The target is cytidine deaminase from Acidithiobacillaceae.

Target sequence: MNTPLIASEISEAVLAQLRKAAEEMLQRAYAPYSHFPVGAALLTGSGRIFQGCNIENAAYPSGLCAEAVAIGQMIATLGSRPIRAAYIACKGHSPAWPCGSCRQRLNEFASPTMWVYTATLAGSPQRMAFSDLLPNSFGAMNLQKGGCQ

Starting antibody Fv, numbered sequentially along each chain: VH: EVQLQESGPSLVKPSQTLSLTCSVTGDSITRGLWSWIRKFPGNKLEYMGYINESGDTNYHPSLKSRISITRDTSKNQYYLQLNSVTTEDTATYYCARTELGYWGQGTSVTVSS VL: DIVLTQSPATLSVTPGDSVSLSCRASQSVYNELHWYQQKSHESPRLLIKYANQLVSGIPSRFSGSGSGTDFTLSINSVETEDFGMYFCQQEFDLPLTFGGGTKLEIK

Computed backbone of the complex, before any changes:
Amino acid sequence: MNTPLIASEISEAVLAQLRKAAEEMLQRAYAPYSHFPVGAALLTGSGRIFQGCNIENAAYPSGLCAEAVAIGQMIATLGSRPIRAAYIACKGHSPAWPCGSCRQRLNEFASPTMWVYTATLAGSPQRMAFSDLLPNSFGAMNLQKGGCQ
Amino acid sequence: EVQLQESGPSLVKPSQTLSLTCSVTGDSITRGLWSWIRKFPGNKLEYMGYINESGDTNYHPSLKSRISITRDTSKNQYYLQLNSVTTEDTATYYCARTELGYWGQGTSVTVSS
Amino acid sequence: DIVLTQSPATLSVTPGDSVSLSCRASQSVYNELHWYQQKSHESPRLLIKYANQLVSGIPSRFSGSGSGTDFTLSINSVETEDFGMYFCQQEFDLPLTFGGGTKLEIK
Repeated sequence: MNTPLIASEISEAVLAQLRKAAEEMLQRAYAPYSHFPVGAALLTGSGRIFQGCNIENAAYPSGLCAEAVAIGQMIATLGSRPIRAAYIACKGHSPAWPCGSCRQRLNEFASPTMWVYTATLAGSPQRMAFSDLLPNSFGAMNLQKGGCQ
Repeated sequence: EVQLQESGPSLVKPSQTLSLTCSVTGDSITRGLWSWIRKFPGNKLEYMGYINESGDTNYHPSLKSRISITRDTSKNQYYLQLNSVTTEDTATYYCARTELGYWGQGTSVTVSS
Repeated sequence: DIVLTQSPATLSVTPGDSVSLSCRASQSVYNELHWYQQKSHESPRLLIKYANQLVSGIPSRFSGSGSGTDFTLSINSVETEDFGMYFCQQEFDLPLTFGGGTKLEIK
């Protein structure tokens, strides 16, 4: 039985702040190969917001997604902590959810009630619980039991 | 080292506006979250709200109709304004940079006729 | 709002005793729980962050434990400078909230 955590809803004011932060990153994205700039903003429990944009690489596996860059800023500034919410902005015609690699990176720091929002510049944000984006995930608990992978 | 110092009146009449200043040295108020917190008689602490790096604010829901937090980056100061005070607003008021554990010394404010 | 309930309200001890202070949250706050000390006429002082991370400069006799809803601050061999108020504070969700405090006093 799923029991929702109702007290963890993101206020409209905080969501607007996240949107603004993610959208600011679209202008700074380095996406010369895909032409698909992405901005991300991460919310901590205290209300702190960290932002990032994708940084593509000619060797595609060496690129960084917007979420990874935002996580890097969070860790470098405050150390590890749970992510309460993430907002993904893009310029395309439809919103884009994090790719699988980015979901795994978010999973390392996701709070149990983490929401993920996505929107285009003109669109209304859509949201999904992170646990629905990456169900049955591999995480730190899997490693605590003697090397199971 | 970051230092925060509150200043403002110690006595305010009911229905008036409480206005406090936090003067910050040792870091820029354009970095991080800058908060107002109050302690009531009886040792109850209440997180009133903050102003963030971009100047956006977030307030405790019970206060949002009466509270305003603003800043002046050229003076490295941020401000609390609490409208329509009652005797229930009597408290010690702190400004704080809680992410780093820095708090001002606090200023006692009494709301009384 | 997430309610933090601290117990006991007052704890009377002799210097040298070891003590534990409890903080219970009305819902899970994961590890987003911090501990503060406040002595008379002083501002709060951060002791422990994220349930169990000792802040630089805080004596090692302080430690924190717990996760989810139940948290403990432990002081091994209380010293006379440790008497005062102790507050827990959650950083999991807005509005940020504090516990009602535990007064640690000399017996």

Every structure and outcome here is computed; nothing has been measured.

Trial 1. True or false: heavy-chain Glu99 to Asp with light-chain Gln27 to Ala would weaken predicted binding.

Result: True, by a wide margin. Glu99 rests against target Leu78 and Arg48, forming a salt bridge with the latter, while Gln27 has no steady contact. The variant cannot be placed confidently, and neither change can be singled out. The starting design remains the baseline.

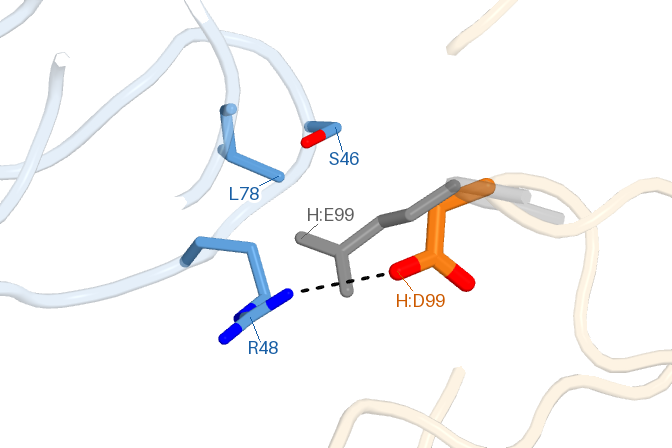
Heavy-chain Glu99 to Asp near target Arg48 and Leu78, with the old side chain gray, the new orange and target residues blue. Each close-up shows one of several predicted models, with close polar atoms joined by dashes; only those that persist from model to model count as bonds in the text.

Trial 2. Comment on whether heavy-chain Gly32 to Leu, with light-chain Tyr50 to Val and Leu96 to Phe, favours binding.

Result: It strongly disfavours predicted binding, and no reliable pose emerges. Valine cannot reproduce Tyr50's hydrogen bond to target Arg81, and the other changes add bulk beside target Arg48 and Ser46. Any of these could contribute.

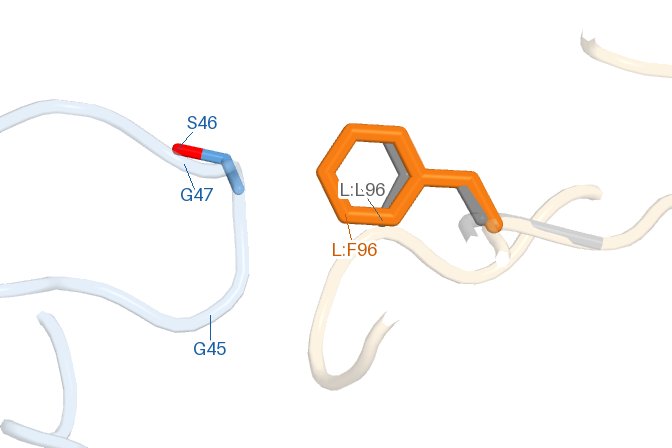
Light-chain Leu96 to Phe near target Gly45, Ser46 and Gly47.

Trial 3. Classify heavy-chain Asn58 to His, with light-chain Glu91 to His and Leu96 to Gly, as affinity-enhancing, affinity-reducing or neutral.

Result: Sharply affinity-reducing in the prediction, with no settled pose. Asn58 only grazes the target, but Glu91 and Leu96 both lie against target Ser46. Altering both may undo the fit around that loop.

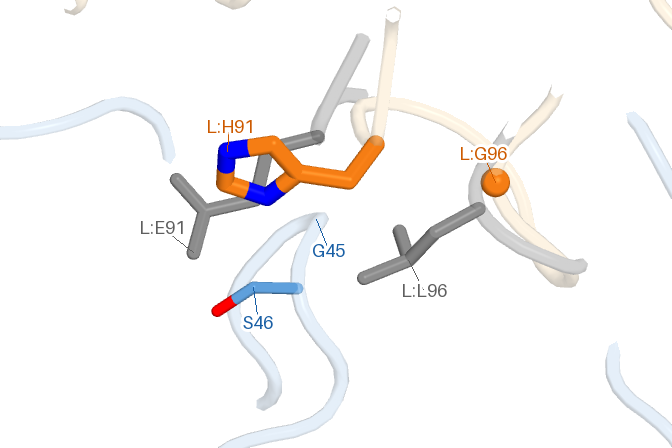
Light-chain Glu91 to His and Leu96 to Gly near target Gly45 and Ser46.

Trial 4. Characterise the effect of heavy-chain Asn52 to Trp and Glu53 to Trp with light-chain Tyr50 to Asp.

Result: Very unfavourable: predicted binding suffers and the pose is uncertain. Tryptophan cannot keep Glu53's salt bridge to target Arg48, and two large rings may crowd the loop. Tyr50's ring against target Arg81 also goes.

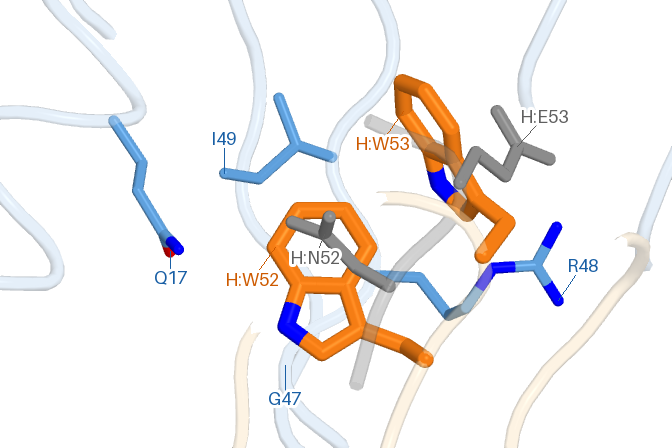
Heavy-chain Asn52 and Glu53 to Trp near target Gln17, Gly47 and Arg48.

Trial 5. Does heavy-chain Gly32 to Arg with light-chain Leu96 to Gly strengthen the binder's hold?

Result: No, modelled binding gets much weaker, without a dependable pose. Gly32 skims target Arg48, so arginine there might be repelled, while Gly96 has no side chain to lay against target Ser46.

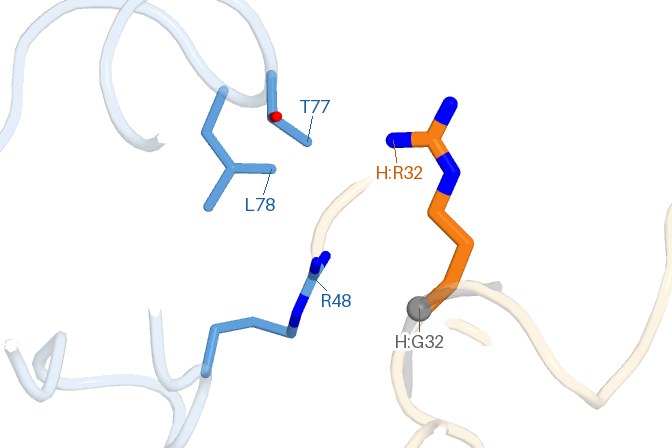
Heavy-chain Gly32 to Arg near target Arg48, Thr77 and Leu78.

Trial 6. True or false: heavy-chain Glu99 to Asp with light-chain Glu91 to Leu would weaken predicted binding.

Result: False; it gains greatly, and this becomes the baseline. Asp99 keeps the salt bridge to target Arg48 but no longer packs against it or Leu78. Leu91 retains the packing and backbone hydrogen bond with target Ser46, perhaps sparing the cost of burying a charge. Target Arg81 trades its hydrogen bond with light-chain Tyr50 for a salt bridge with light-chain Glu32. Asp99 also appears in trial 1, so its effect seems to depend on the accompanying change.

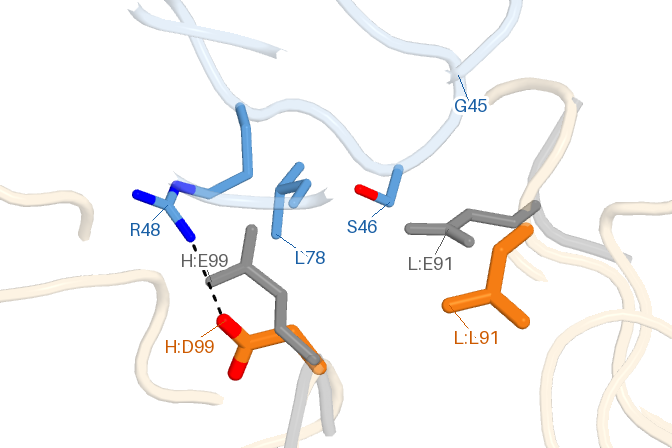
Light-chain Glu91 to Leu and heavy-chain Glu99 to Asp near target Ser46 and Arg48.

Trial 7. Comment on whether heavy-chain Glu53 to Pro and Asp99 to Glu, with light-chain Tyr30 to Ala, favour binding.

Result: They heavily disfavour predicted binding, leaving the placement unresolved. Glu99 preserves an acid, but proline removes another that pairs with target Arg48 and restricts the backbone. Alanine gives up the ring covering target Pro82 and Pro112.

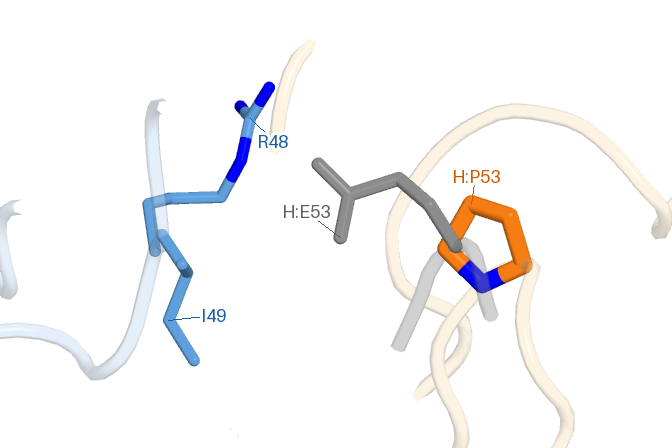
Heavy-chain Glu53 to Pro near target Arg48 and Ile49, with the variant laid onto the earlier pose.

Trial 8. Classify light-chain Tyr30 to Trp with Asp93 to Leu as affinity-enhancing, affinity-reducing or neutral.

Result: Strongly affinity-reducing as modelled, with no trustworthy pose. Tryptophan may be too broad beside target Pro82 and Pro112. Leucine can make neither Asp93's hydrogen bond to target Ser8 nor its salt bridge to target Arg84.

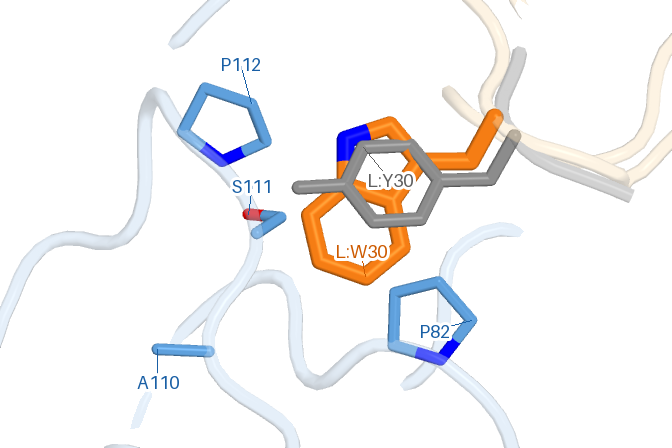
Light-chain Tyr30 to Trp near target Pro82, Ser111 and Pro112.

Trial 9. Characterise the effect of heavy-chain Asn58 to Asp with light-chain Gln27 to Leu.

Result: Favourable: predicted binding improves, and both changes join the baseline. Where Asn58 merely brushes target Ser11 and Val14, Asp58 hydrogen-bonds to the first and packs against the second. Heavy-chain Tyr50 gains a hydrogen bond to target Gln17, and light-chain Tyr30 reaches target Ser111, though light-chain Leu96 eases off target Ser46. Leu27 makes no steady contact, so Asp58 is the likelier contributor, although it is not tested alone.

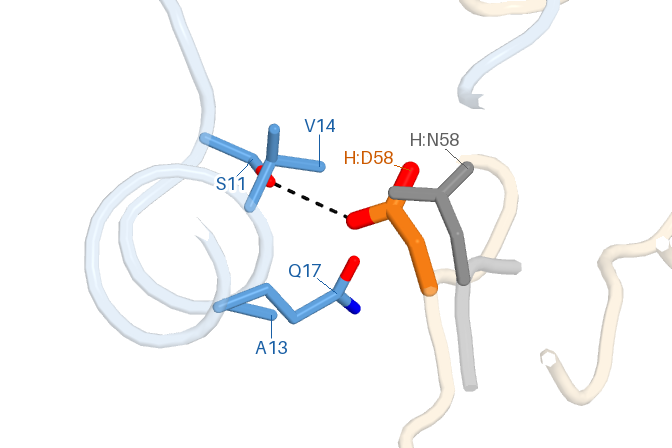
Heavy-chain Asn58 to Asp near target Ser11, Val14 and Gln17.

Trial 10. Does heavy-chain Tyr50 to Ser with light-chain Asp93 to Ser strengthen the binder's hold?

Result: No, predicted binding falls steeply and no clear pose forms. Serine is probably too short to replace Tyr50's hydrogen bond to target Gln17, and it lacks Asp93's charge for target Arg84.

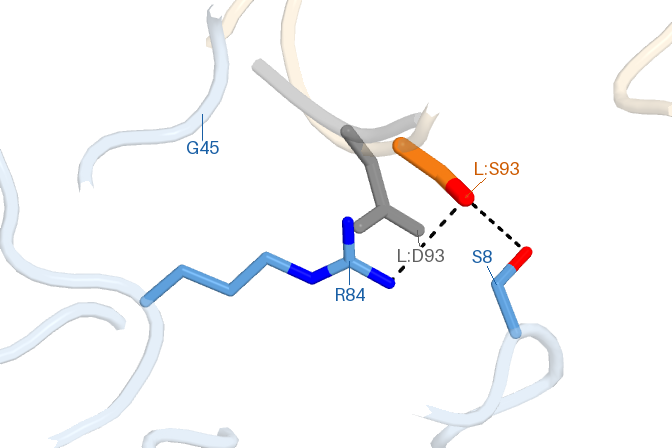
Light-chain Asp93 to Ser near target Ser8, Gly45 and Arg84.

Trial 11. True or false: heavy-chain Arg97 to Lys with light-chain Leu94 to Asp would weaken predicted binding.

Result: True, severely, and the pose is undetermined. Lysine keeps Arg97's positive charge, which sits close to target Arg48. Leu94 lightly touches target Val14 and Gly45 to Gly47, where an acid would find no positive partner. These slight contacts do not fully explain the loss.

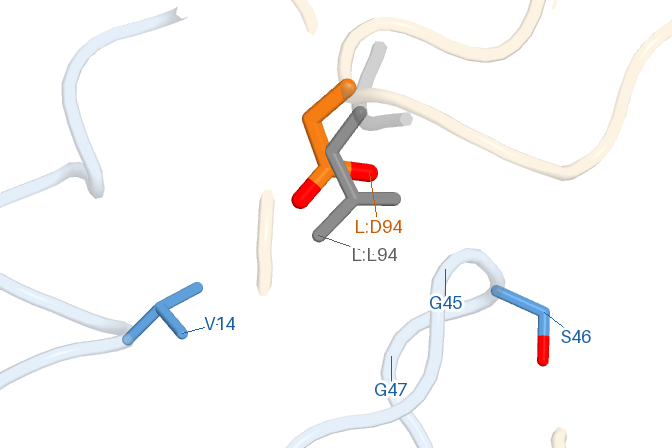
Light-chain Leu94 to Asp near target Val14 and Gly45 to Gly47, with the variant laid onto the earlier pose.

Trial 12. Comment on whether heavy-chain Thr57 to Tyr, with light-chain Phe92 to Lys and Leu96 to Ile, favours binding.

Result: It greatly disfavours computed binding, with no convincing pose. Phe92 lies against target Pro82, Arg84 and Ser111, so lysine may bring like charges together. Thr57 bonds to target Gln17 through its backbone and Leu96 makes little contact, leaving their roles unclear.

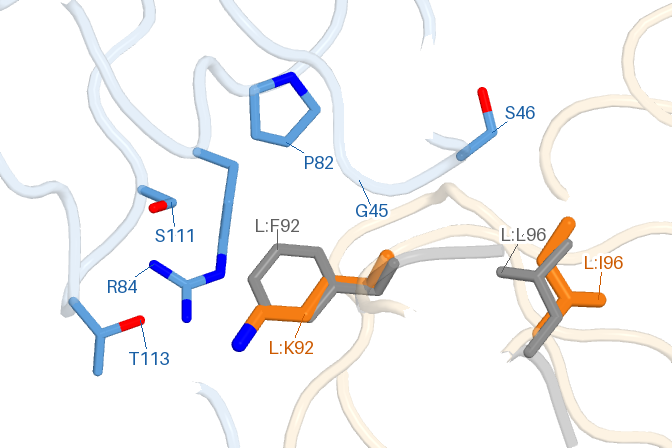
Light-chain Phe92 to Lys and Leu96 to Ile near target Ser46, Pro82 and Arg84.

Trial 13. Classify light-chain Tyr30 to Leu, Phe92 to Met and Asp93 to Tyr as affinity-enhancing, affinity-reducing or neutral.

Result: Affinity-enhancing in the prediction, and all three enter the baseline. Leu30 keeps the contacts with target Pro82, Ser111 and Pro112. Met92 still packs against target Pro82 and Arg84, but loses the Ser111 contact and a backbone hydrogen bond to Arg84. Tyr93 exchanges aspartate's polar bonds for packing against target Ala7, Ser8 and Arg84, plus a hydrogen bond to target Thr113. The salt bridge is therefore dispensable here, perhaps because tyrosine offers a ring and a long polar reach that leucine and serine lack.

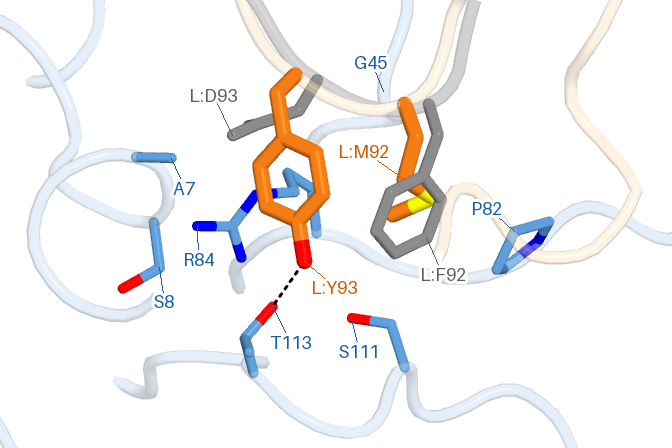
Light-chain Phe92 to Met and Asp93 to Tyr near target Ala7, Ser8, Pro82, Arg84 and Thr113.

Trial 14. Characterise the effect of heavy-chain Gly32 to Asp and Leu33 to Ile with light-chain Leu30 to Lys.

Result: Unfavourable: predicted binding suffers, and the baseline stands. Asp32 adds a salt bridge to target Arg48, and Ile33 still covers target Gly47 and Arg48. Lys30 swaps contact with target Ser111 for a hydrogen bond to target Ala110's backbone, while heavy-chain Tyr50 stops packing against target Gln17. The contacts do not readily explain the decline; stripping water from the new charges may cost more than their bonds return.

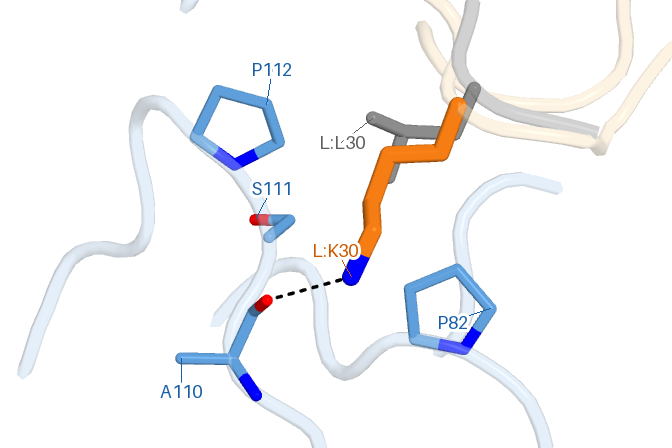
Light-chain Leu30 to Lys near target Pro82, Ala110, Ser111 and Pro112.

Trial 15. Does heavy-chain Leu33 to Trp with Ser54 to Tyr strengthen the binder's hold?

Result: No, binding is predicted to be far weaker. Trp33 touches target Gly47 and Arg48 as leucine does, and Tyr54 only grazes target Lys20 and Gln51. Heavy-chain Glu53 loses its salt bridge to target Arg48 and heavy-chain Tyr50 its packing against target Gln17, suggesting that the added bulk displaces useful neighbours.

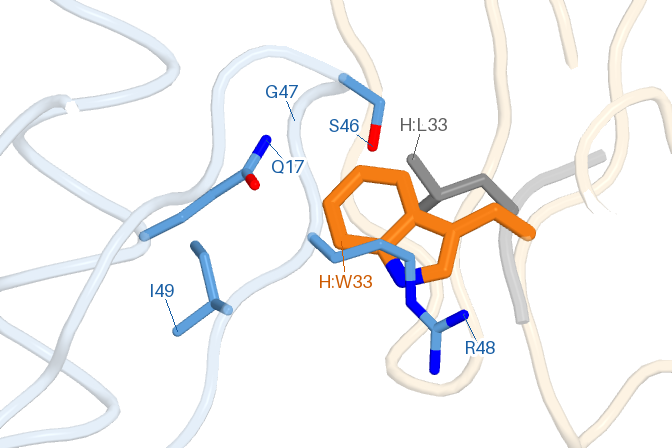
Heavy-chain Leu33 to Trp near target Gln17, Gly47 and Arg48.

Trial 16. True or false: light-chain Leu30 to Phe with Glu32 to Tyr would weaken predicted binding.

Result: True, substantially, and no firm pose remains. Earlier baselines accommodate a ring at position 30, so suspicion falls more on losing Glu32's salt bridge to target Arg81.

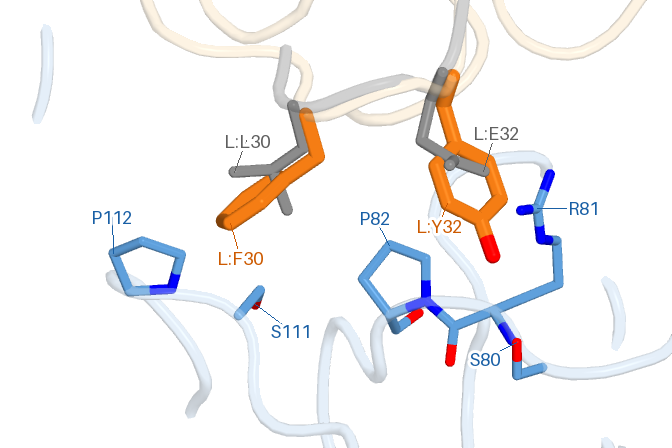
Light-chain Leu30 to Phe and Glu32 to Tyr near target Arg81, Pro82 and Pro112, with the variant laid onto the earlier pose.

Trial 17. Comment on whether heavy-chain Asp58 to Tyr with light-chain Glu32 to Val favours binding.

Result: It strongly disfavours predicted binding, and the binder adopts a different pose. Tyr58 loses the contacts with target Ser11 and Val14. Val32 still touches target Pro82 but no longer holds target Arg81. Losing both polar anchors plausibly explains the shift.

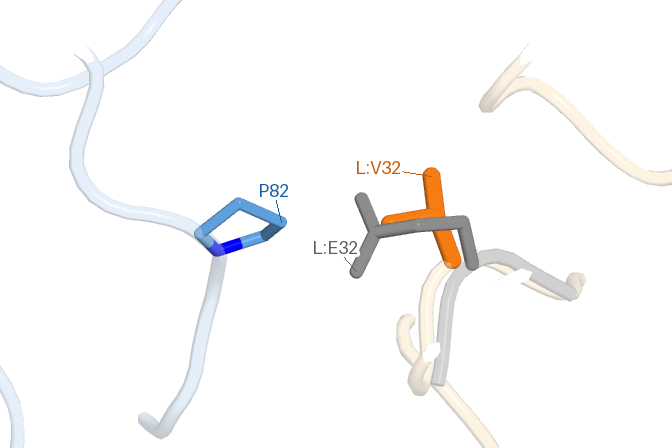
Light-chain Glu32 to Val near target Pro82, with the old binder laid onto the new pose.

The best design comes from trial 13 and includes the changes from trials 6 and 9. Its interface is confidently modelled, and its predicted binding is far better than the starting design's.

Final sequence: VH: EVQLQESGPSLVKPSQTLSLTCSVTGDSITRGLWSWIRKFPGNKLEYMGYINESGDTDYHPSLKSRISITRDTSKNQYYLQLNSVTTEDTATYYCARTDLGYWGQGTSVTVSS VL: DIVLTQSPATLSVTPGDSVSLSCRASLSVLNELHWYQQKSHESPRLLIKYANQLVSGIPSRFSGSGSGTDFTLSINSVETEDFGMYFCQQLMYLPLTFGGGTKLEIK

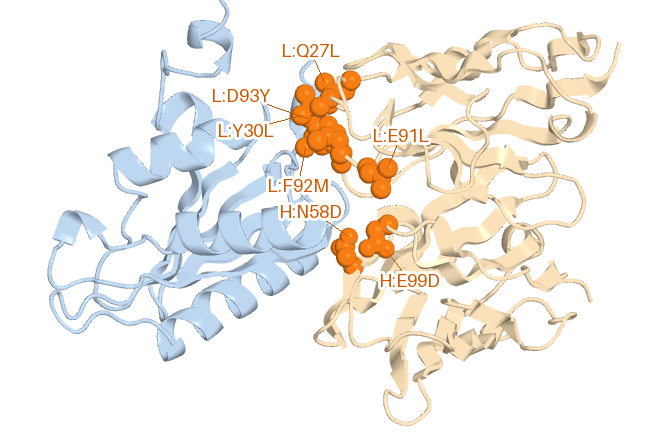
The final complex, with the target pale blue, the binder pale orange and side chains that differ from the start as orange spheres.

The predictions favour acids facing this target's exposed positive charges: heavy-chain Glu53 and Asp99 at target Arg48, heavy-chain Asp56 at target Lys20, and light-chain Glu32 at target Arg81. Around target Ser11, Val14 and Gln17, they favour hydrogen bonds from heavy-chain Asp58, Tyr50 and the Thr57 backbone.

Elsewhere they favour moderately sized nonpolar side chains: heavy-chain Leu33 over target Gly47 and Arg48, light-chain Leu91 and Leu96 at target Ser46, and light-chain Leu30 and Met92 around target Pro82. Light-chain Tyr93 suits the patch formed by target Ala7, Ser8, Arg84 and Thr113.

They discourage removing the acids at target Arg48 and Arg81, adding positive charge beside the target's arginines, replacing either chain's Tyr50, and enlarging heavy-chain Gly32 or Leu33. Because every trial combines changes, each preference for a single position remains an inference.